Designing a minibinder against a TraR/DksA family regulator

The target is a TraR/DksA family transcriptional regulator from Alkalimonas, or possibly one domain of it: MSIRLNQLRTRLLEEQQQLQQHIAHVLAGQPSLDYQQLHLKLQQLPLPRWPELLLHWHTPELRGPSKRLEAVQAALSQMEIGLYGICCDCENRIEAKRLERDPAEQRCAQCRFSG

The starting design is a helical minibinder of 83 residues: NVEELFSESSQIRRRAHRLLIRIRRVMEETNNPEEVEELKEAIEEIETALRSDDPGSRRRLLRLMVKGFRLMQEVIAEMARQQ

Backbone model:
């Protein structure tokens, strides 16, 4: 794995950790029984299973962090399967500056702004 | 299968076929029936997405590949813990 790819991977791993901590913090600070149940369920799951549960649970304040966690995890998995930096719509390479701005970017500029 | 790999022009679809081979091997190696059924479902989802040529099929296929890959890695880790 190249030095540049390693740097992007490190940023993704750091963000994954920050997202895990943020989600857990939000849930721990909520008095509602519903959020307490969700927090207990998450503690029993490995982190890769979190986005599916969170997005299914319909927690509006966690929808953004949950979608971001899913995107970060997808990018990390794509590094493992040899597809990192490939536009999911057209399969062209995603521009380097877009990946530097957001390591979890999934589309090239043309596909993101044309459609 | 190997023939599909050689005839496939899409990079995402080529990687899907390679991933399916790997998932099938892990499915054959595990002794846990629940893991076998989960891996079967992942294989079926990826294969179904491969049969589609509509514009959204690449995005959906990639999502399913990510899901199947992570499931496969969970099974591999569990087998290693049982050693």
């Amino acid at each position: 794995m190249s030095i540049r790819l390693n740097q992007l991977r490190t940023r993704l791993l750091e963000e994954q950790q920050q997202l895990q901590q943020h989600i857990a913090h939000v849930l721990a600070g909520q008095p509602s029984l519903d959020y307490q149940q969700l927090h207990l369920k998450l503690q029993q799951l490995p982190l890769p299973r979190w986005p599916e549960l969170l997005l299914h649970w319909h927690t509006p304040e966690l929808r953004g962090p949950s979608k971001r966690l899913e995107a970060v995890q997808a990018a990390l998995s794509q590094m493992e399967i040899g597809l990192y930096g490939i536009c999911c719509d057209c399969e062209n390479r995603i521009e380097a500056k877009r990946l530097e701005r957001d390591p979890a970017e999934q589309r090239c500029a043309q596909c993101r702004f044309s459609g | 299968n190997v023939e599909e790999l050689f005839s496939e022009s899409s990079q995402i679809r080529r990687r899907a076929h390679r991933l399916l081979i790997r998932i099938r091997r892990v499915m054959e190696e595990t002794n846990n029936p629940e893991e076998v059924e989960e891996l079967k479902e992942a294989i079926e989802e990826i294969e179904t997405a491969l049969r589609s040529d509509d514009p959204g099929s690449r995005r959906r296929l990639l999502r399913l590949m990510v899901k199947g890959f992570r499931l496969m890695q969970e099974v591999i880790a569990e087998m290693a813990r049982q050693q």

The site combines helices and loops. Target Ala74, Ile81, Leu83 and Ile86 offer nonpolar surface, target Asp89 and Glu91 make one loop acidic, and target Pro48 and Arg49 form another patch. Binder helix 1 meets the loop around target Leu83 and Glu91. Binder helix 3 spans the site, with Arg58 and Arg59 at the acidic residues, Leu62, Met65, Val66 and Phe69 in the middle, and Arg70 and Glu74 at target Pro48 and Arg49.

All structures and effects on binding here are computed, so they are plausible estimates rather than measurements. Each mutant is made from the best design so far, the incumbent, and compared with it. Residues belong to the binder unless labelled as the target's.

1. Arg15 to Asn, in helix 1, gives a poorer predicted binder. Arginine rests against target Leu83, whereas asparagine meets target Ile81 and Gly82 and hydrogen bonds to the glycine backbone. Other contacts appear, including a salt bridge from Glu8 to target Arg93, but Ser10, Gln11 and Ile12 lose their hydrogen bonds to target Glu91. The gains apparently fail to repay the losses.

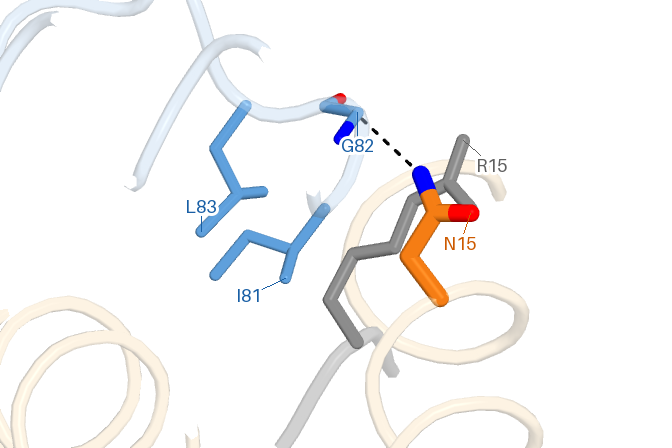
Arg15 to Asn, with the old side chain in gray, the new one in orange, and target Ile81, Gly82 and Leu83 in blue. Throughout, dashed lines are the polar contacts of just the one model drawn; some don't hold up in repeat predictions, and the text doesn't count them.

2. With Arg59 to Lys, in helix 3, the mutant is predicted to bind far worse. Arginine touches target Cys88 and forms a salt bridge with target Asp89, while lysine only lies against the aspartate. The binder shifts, again gaining the Glu8 salt bridge and losing helix 1's hydrogen bonds to target Glu91. Since the charge is unchanged, this particular arrangement may depend on arginine's reach and broad guanidinium group.

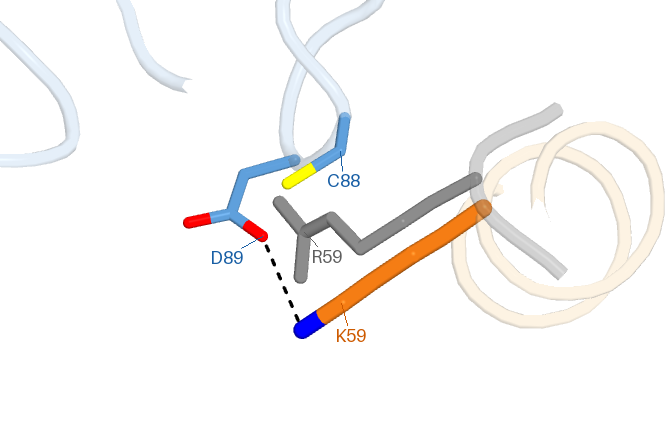
Arg59 to Lys beside target Cys88 and Asp89, with the old binder laid onto the new pose.

3. Arg58 to Gln makes a far poorer predicted binder. This helix 3 arginine pairs with target Glu91 and hydrogen bonds to the backbone of target Asp89. The mutant cannot be placed reliably on the target, so its contacts are unknown. A shorter, neutral side chain plausibly deprives the starting design of an anchor on the acidic loop.

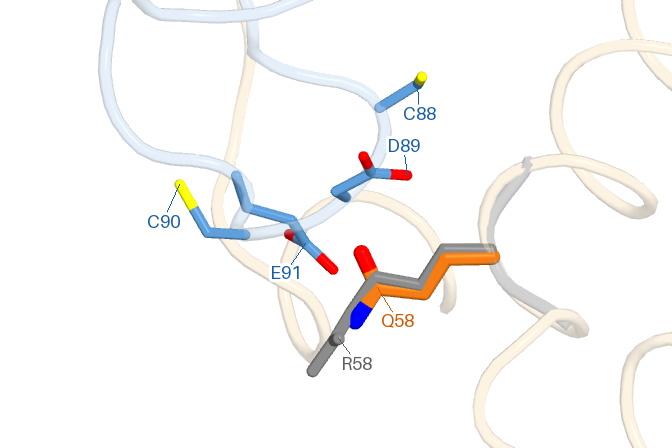
Arg58 to Gln, overlaid on the earlier design's pose, with target Cys88, Asp89, Cys90 and Glu91.

4. The Met65 to Glu mutant is predicted to bind much worse. Methionine, midway along helix 3, lies against target Ile81, and with glutamate no dependable binding arrangement emerges. A likely reason is the cost of stripping water from a carboxylate to set it against a hydrocarbon side chain.

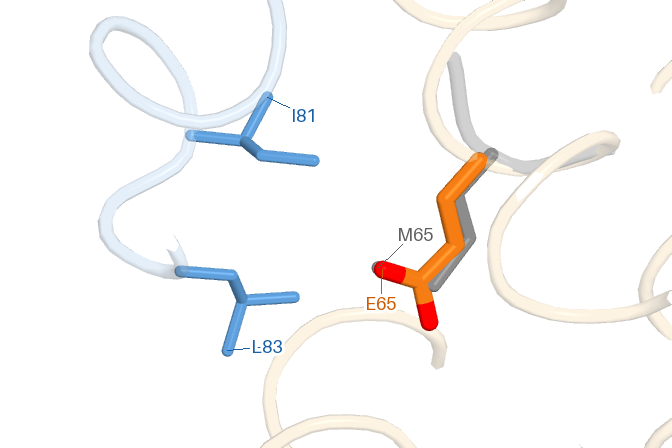
Met65 to Glu, overlaid on the earlier design's pose, with target Ile81 and Leu83.

5. Arg70 to Ile yields a better predicted binder, which becomes the incumbent. Both side chains reach from helix 3 to target Pro48, and Glu74 now adds close packing to its salt bridge with target Arg49. Proline's ring offers no partner for a charge, so a nonpolar neighbour probably suits it better.

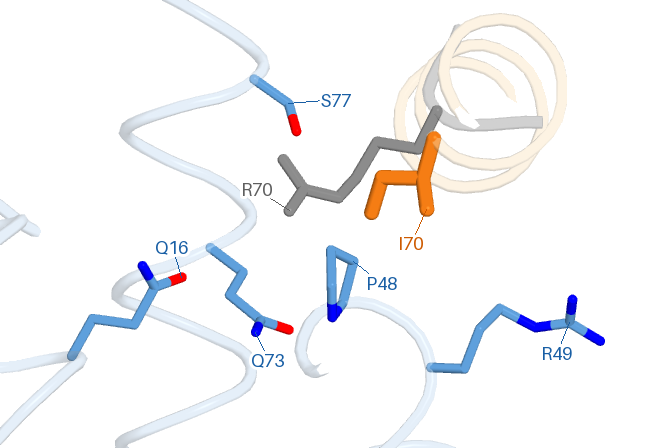
Arg70 to Ile among target Pro48, Arg49, Gln73 and Ser77.

6. After Ile70 to Val, the design is predicted to bind worse, and Ile70 stays. Valine still touches target Pro48, while Leu62 trades contact with target Gln78 for target Cys88. Being one carbon smaller, valine may cover the proline less fully, which suggests that size matters along with nonpolar character.

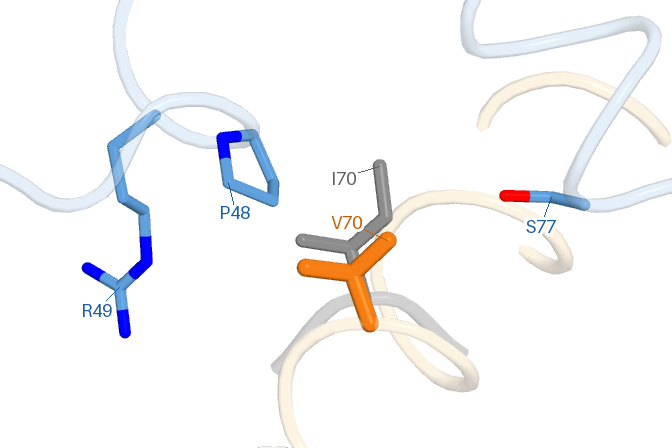
Ile70 to Val near target Pro48, Arg49 and Ser77.

7. Arg15 to Ala leaves predicted binding about the same and is not adopted. Alanine keeps the contact with target Leu83, and Gln11 gains a hydrogen bond to the backbone of target Glu91. Arginine's length and charge thus seem dispensable, and the earlier penalty for asparagine may reflect the rearranged contacts of helix 1.

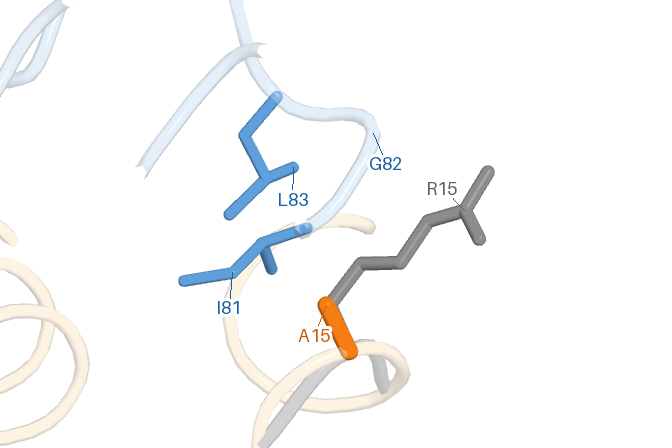
Arg15 to Ala beside target Ile81, Gly82 and Leu83.

8. The Arg58 to Lys mutant is predicted to bind about as well as the incumbent. Lysine preserves the packing and salt bridge with target Glu91 but drops the hydrogen bond to the backbone of target Asp89, so that bond appears to contribute little here. Arg58 is retained.

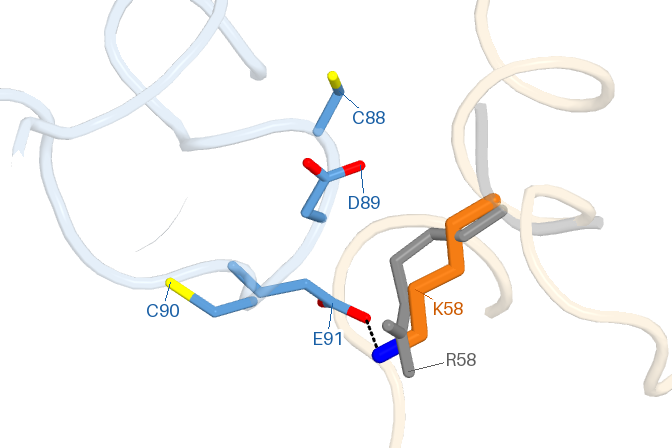
Arg58 to Lys at the target loop from Cys88 to Glu91.

9. With Glu74 to Ala, in helix 3, the design is predicted to bind better, and Ala74 joins Ile70 in the incumbent. Glutamate touches target Pro46 and forms a salt bridge with target Arg49, whereas alanine sits against target Pro48 and Arg49. The binder shifts: Arg15 gains a hydrogen bond to the backbone of target Gly82, Arg59 settles against target Asp89, and Ser10 and Gln11 lose their hydrogen bonds to target Glu91. A small, helix-favoring residue may allow a fit worth more than the salt bridge, though with so many contacts changing the cause is uncertain.

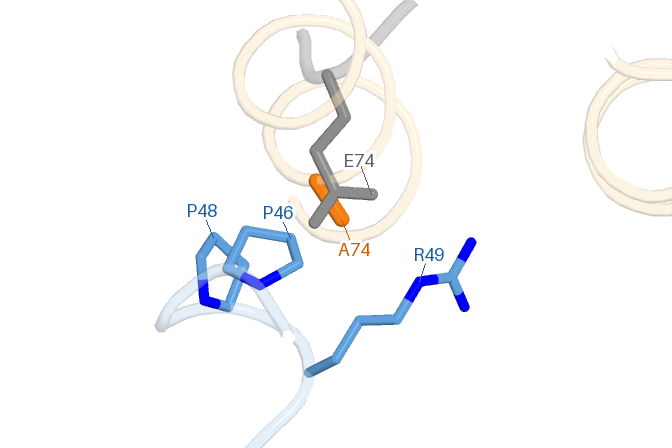
Glu74 to Ala with target Pro46, Pro48 and Arg49.

10. Glu8 to Asn, in helix 1, makes little difference to predicted binding, so Glu8 remains. Glutamate forms a salt bridge with target Arg93, while asparagine finds no lasting partner. The ion pair probably adds little, as is common when water competes for both charges.

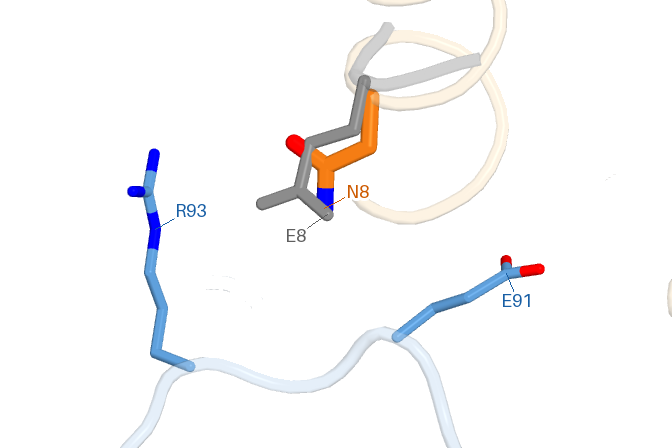
Glu8 to Asn near target Glu91 and Arg93.

11. Ala77 to Gln produces a comparable predicted binder and is not carried forward. Alanine, late in helix 3, touches target Pro46, and glutamine reaches target Pro48 as well. The added contact may be offset by the cost of restraining a flexible, polar side chain.

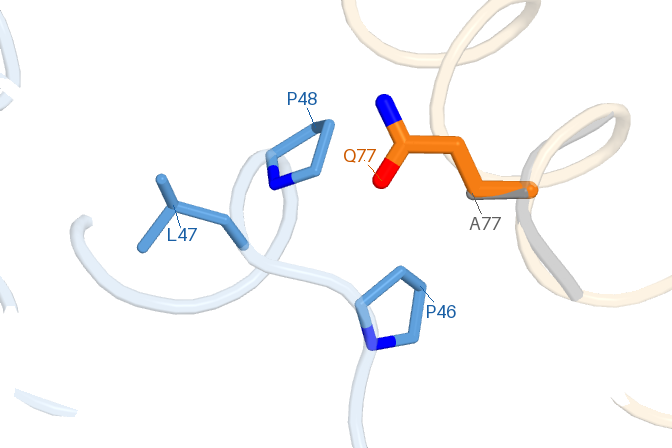
Ala77 to Gln alongside target Pro46, Leu47 and Pro48.

12. Arg59 to Lys, now made alongside Ile70 and Ala74, leaves predicted binding essentially unchanged. In this incumbent, Arg59 lies against target Asp89 and has a backbone hydrogen bond with target Glu91; lysine instead forms a salt bridge with the aspartate. Arg59 stays. The same substitution is very costly in the starting design, where lysine makes no such bridge, so tolerance seems to depend on how the binder sits.

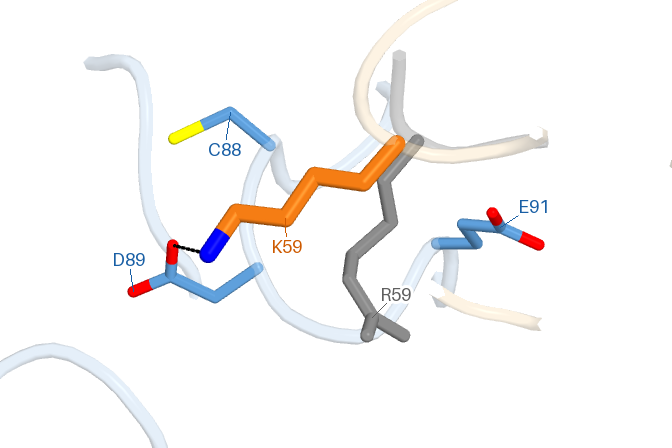
Arg59 to Lys with target Cys88, Asp89 and Glu91.

13. The Arg58 to Tyr mutant is predicted to bind about equally well and is set aside. Tyrosine stays against target Glu91 without the salt bridge, and Arg59 gains a hydrogen bond to the backbone of target Asp89. Charge at position 58 therefore seems inessential in this incumbent. Tyrosine may supply packing that glutamine cannot, but the two are tested in different backgrounds.

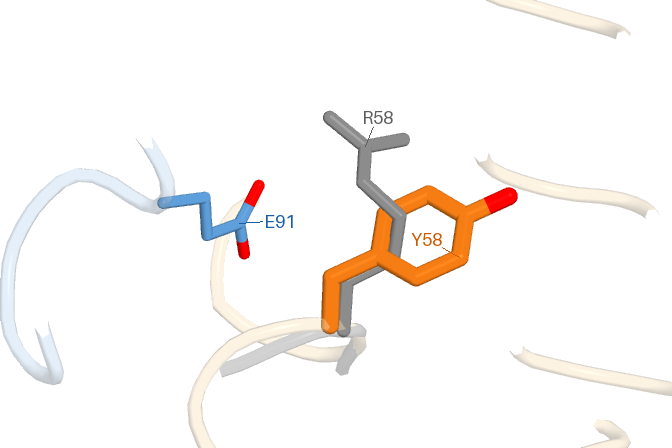
Arg58 to Tyr beside target Glu91.

14. Met65 to Val gives neither a better nor a poorer predicted binder, and methionine is kept. Methionine contacts target Ile81 and Leu83, which valine only grazes. Arg15 leaves target Gly82 and Ala74 leaves target Pro48, but new contacts, including a hydrogen bond from Ser9 to target Glu91, may compensate. A smaller nonpolar residue seems easier to accommodate than glutamate, although the backgrounds again differ.

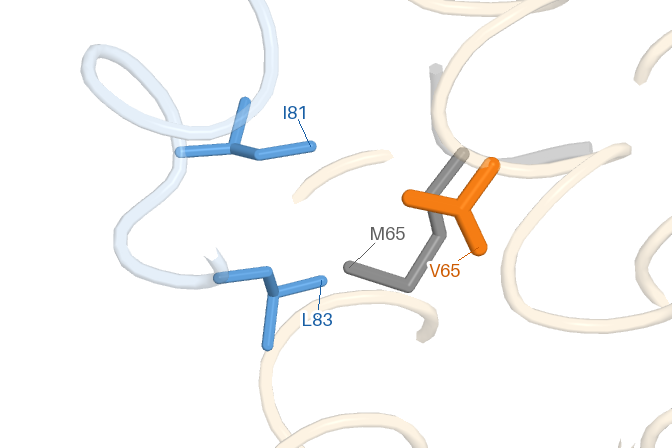
Met65 to Val with target Ile81 and Leu83.

15. Predicted binding holds roughly steady with Val66 to Ile, so the incumbent stands. Both helix 3 side chains nestle against target Ala74 and Gln78. Gln11 and Ile12 gain contact with target Leu83, while Arg15 loses its hydrogen bond to target Gly82 and Arg58 its salt bridge to target Glu91. There appears to be room for an extra carbon, but no net reward.

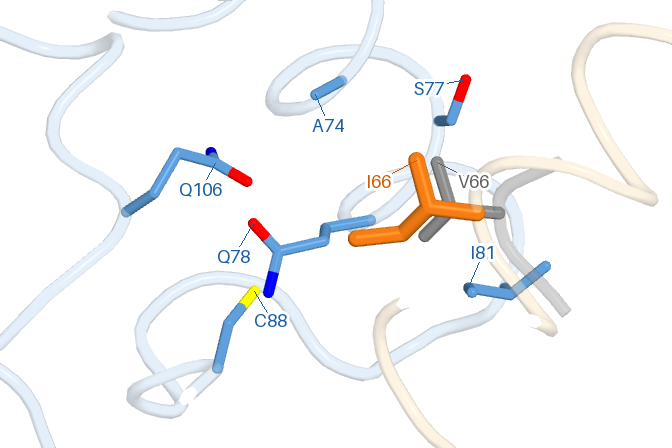
Val66 to Ile among target Ala74, Ser77, Gln78 and Ile81.

16. Pro55 to Glu results in a similar predicted binder and is not kept. Proline, early in helix 3, only brushes target Glu91, and glutamate makes no persistent contact. The position is probably too peripheral for the acidic loop to repel the new charge appreciably.

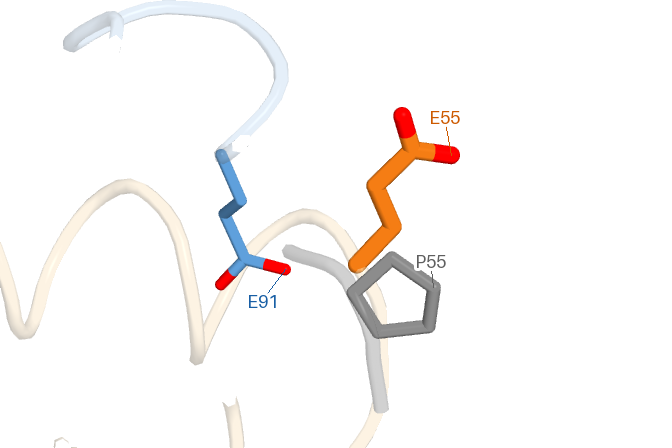
Pro55 to Glu near target Glu91.

17. With Glu8 to Gln, the mutant is predicted to bind much like the incumbent, which stays. The salt bridge to target Arg93 gives way to contact with target Ile86 and a hydrogen bond to the backbone of target Glu91. As with asparagine, the result suggests that this position does not need its charge.

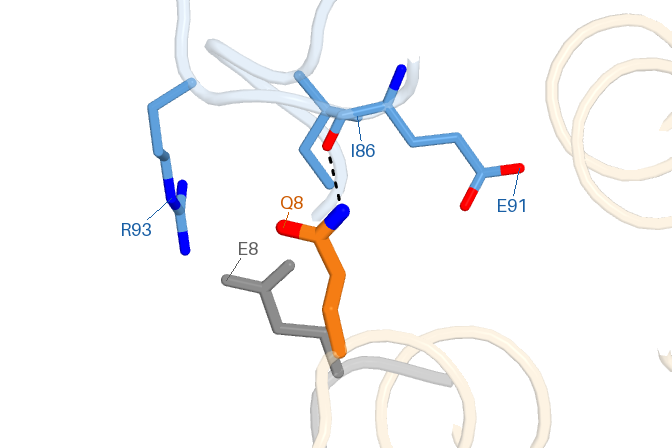
Glu8 to Gln with target Ile86, Glu91 and Arg93.

The best design overall is mutant 9, which carries Arg70 to Ile and Glu74 to Ala. It is a far better predicted binder than the starting design, and its interface is modelled with confidence.

Its sequence is: NVEELFSESSQIRRRAHRLLIRIRRVMEETNNPEEVEELKEAIEEIETALRSDDPGSRRRLLRLMVKGFILMQAVIAEMARQQ

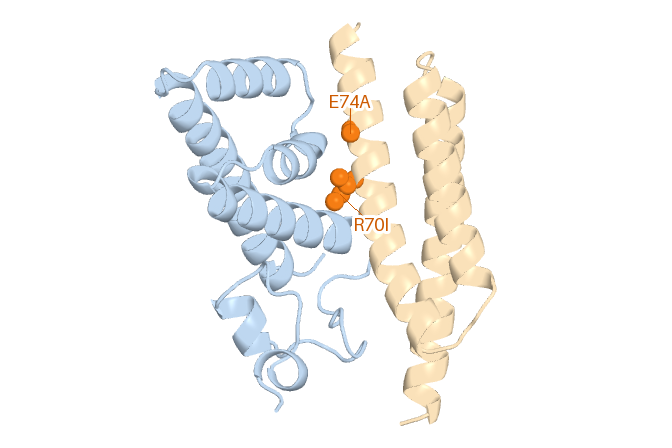
The whole final complex, with the target in pale blue, the binder in pale orange, and the substituted Ile70 and Ala74 side chains as orange spheres.

The predictions favor an interface carried mainly by a nonpolar face of helix 3. Leu62, Met65, Val66 and Phe69 cover the target from Ala74 to Leu83, although Leu62 and Phe69 are never varied. Valine is tolerated at position 65 and isoleucine at 66. Near target Pro48 and Arg49, the preference is for a substantial nonpolar side chain at position 70, with isoleucine ahead of arginine and valine, and for small alanine over glutamate at 74.

At the acidic loop, the modelled interface uses Arg58, Arg59 and the untested Arg63. Arginine is the cautious choice at positions 58 and 59, though improved designs accept lysine at either and tyrosine at 58. Positions 8, 55 and 77 tolerate the substitutions tried, and position 15 accepts alanine. Judging from the starting design, the predictions disfavor asparagine at 15 and, more strongly, glutamine at 58, glutamate at 65, and lysine at 59 when it does not pair with target Asp89.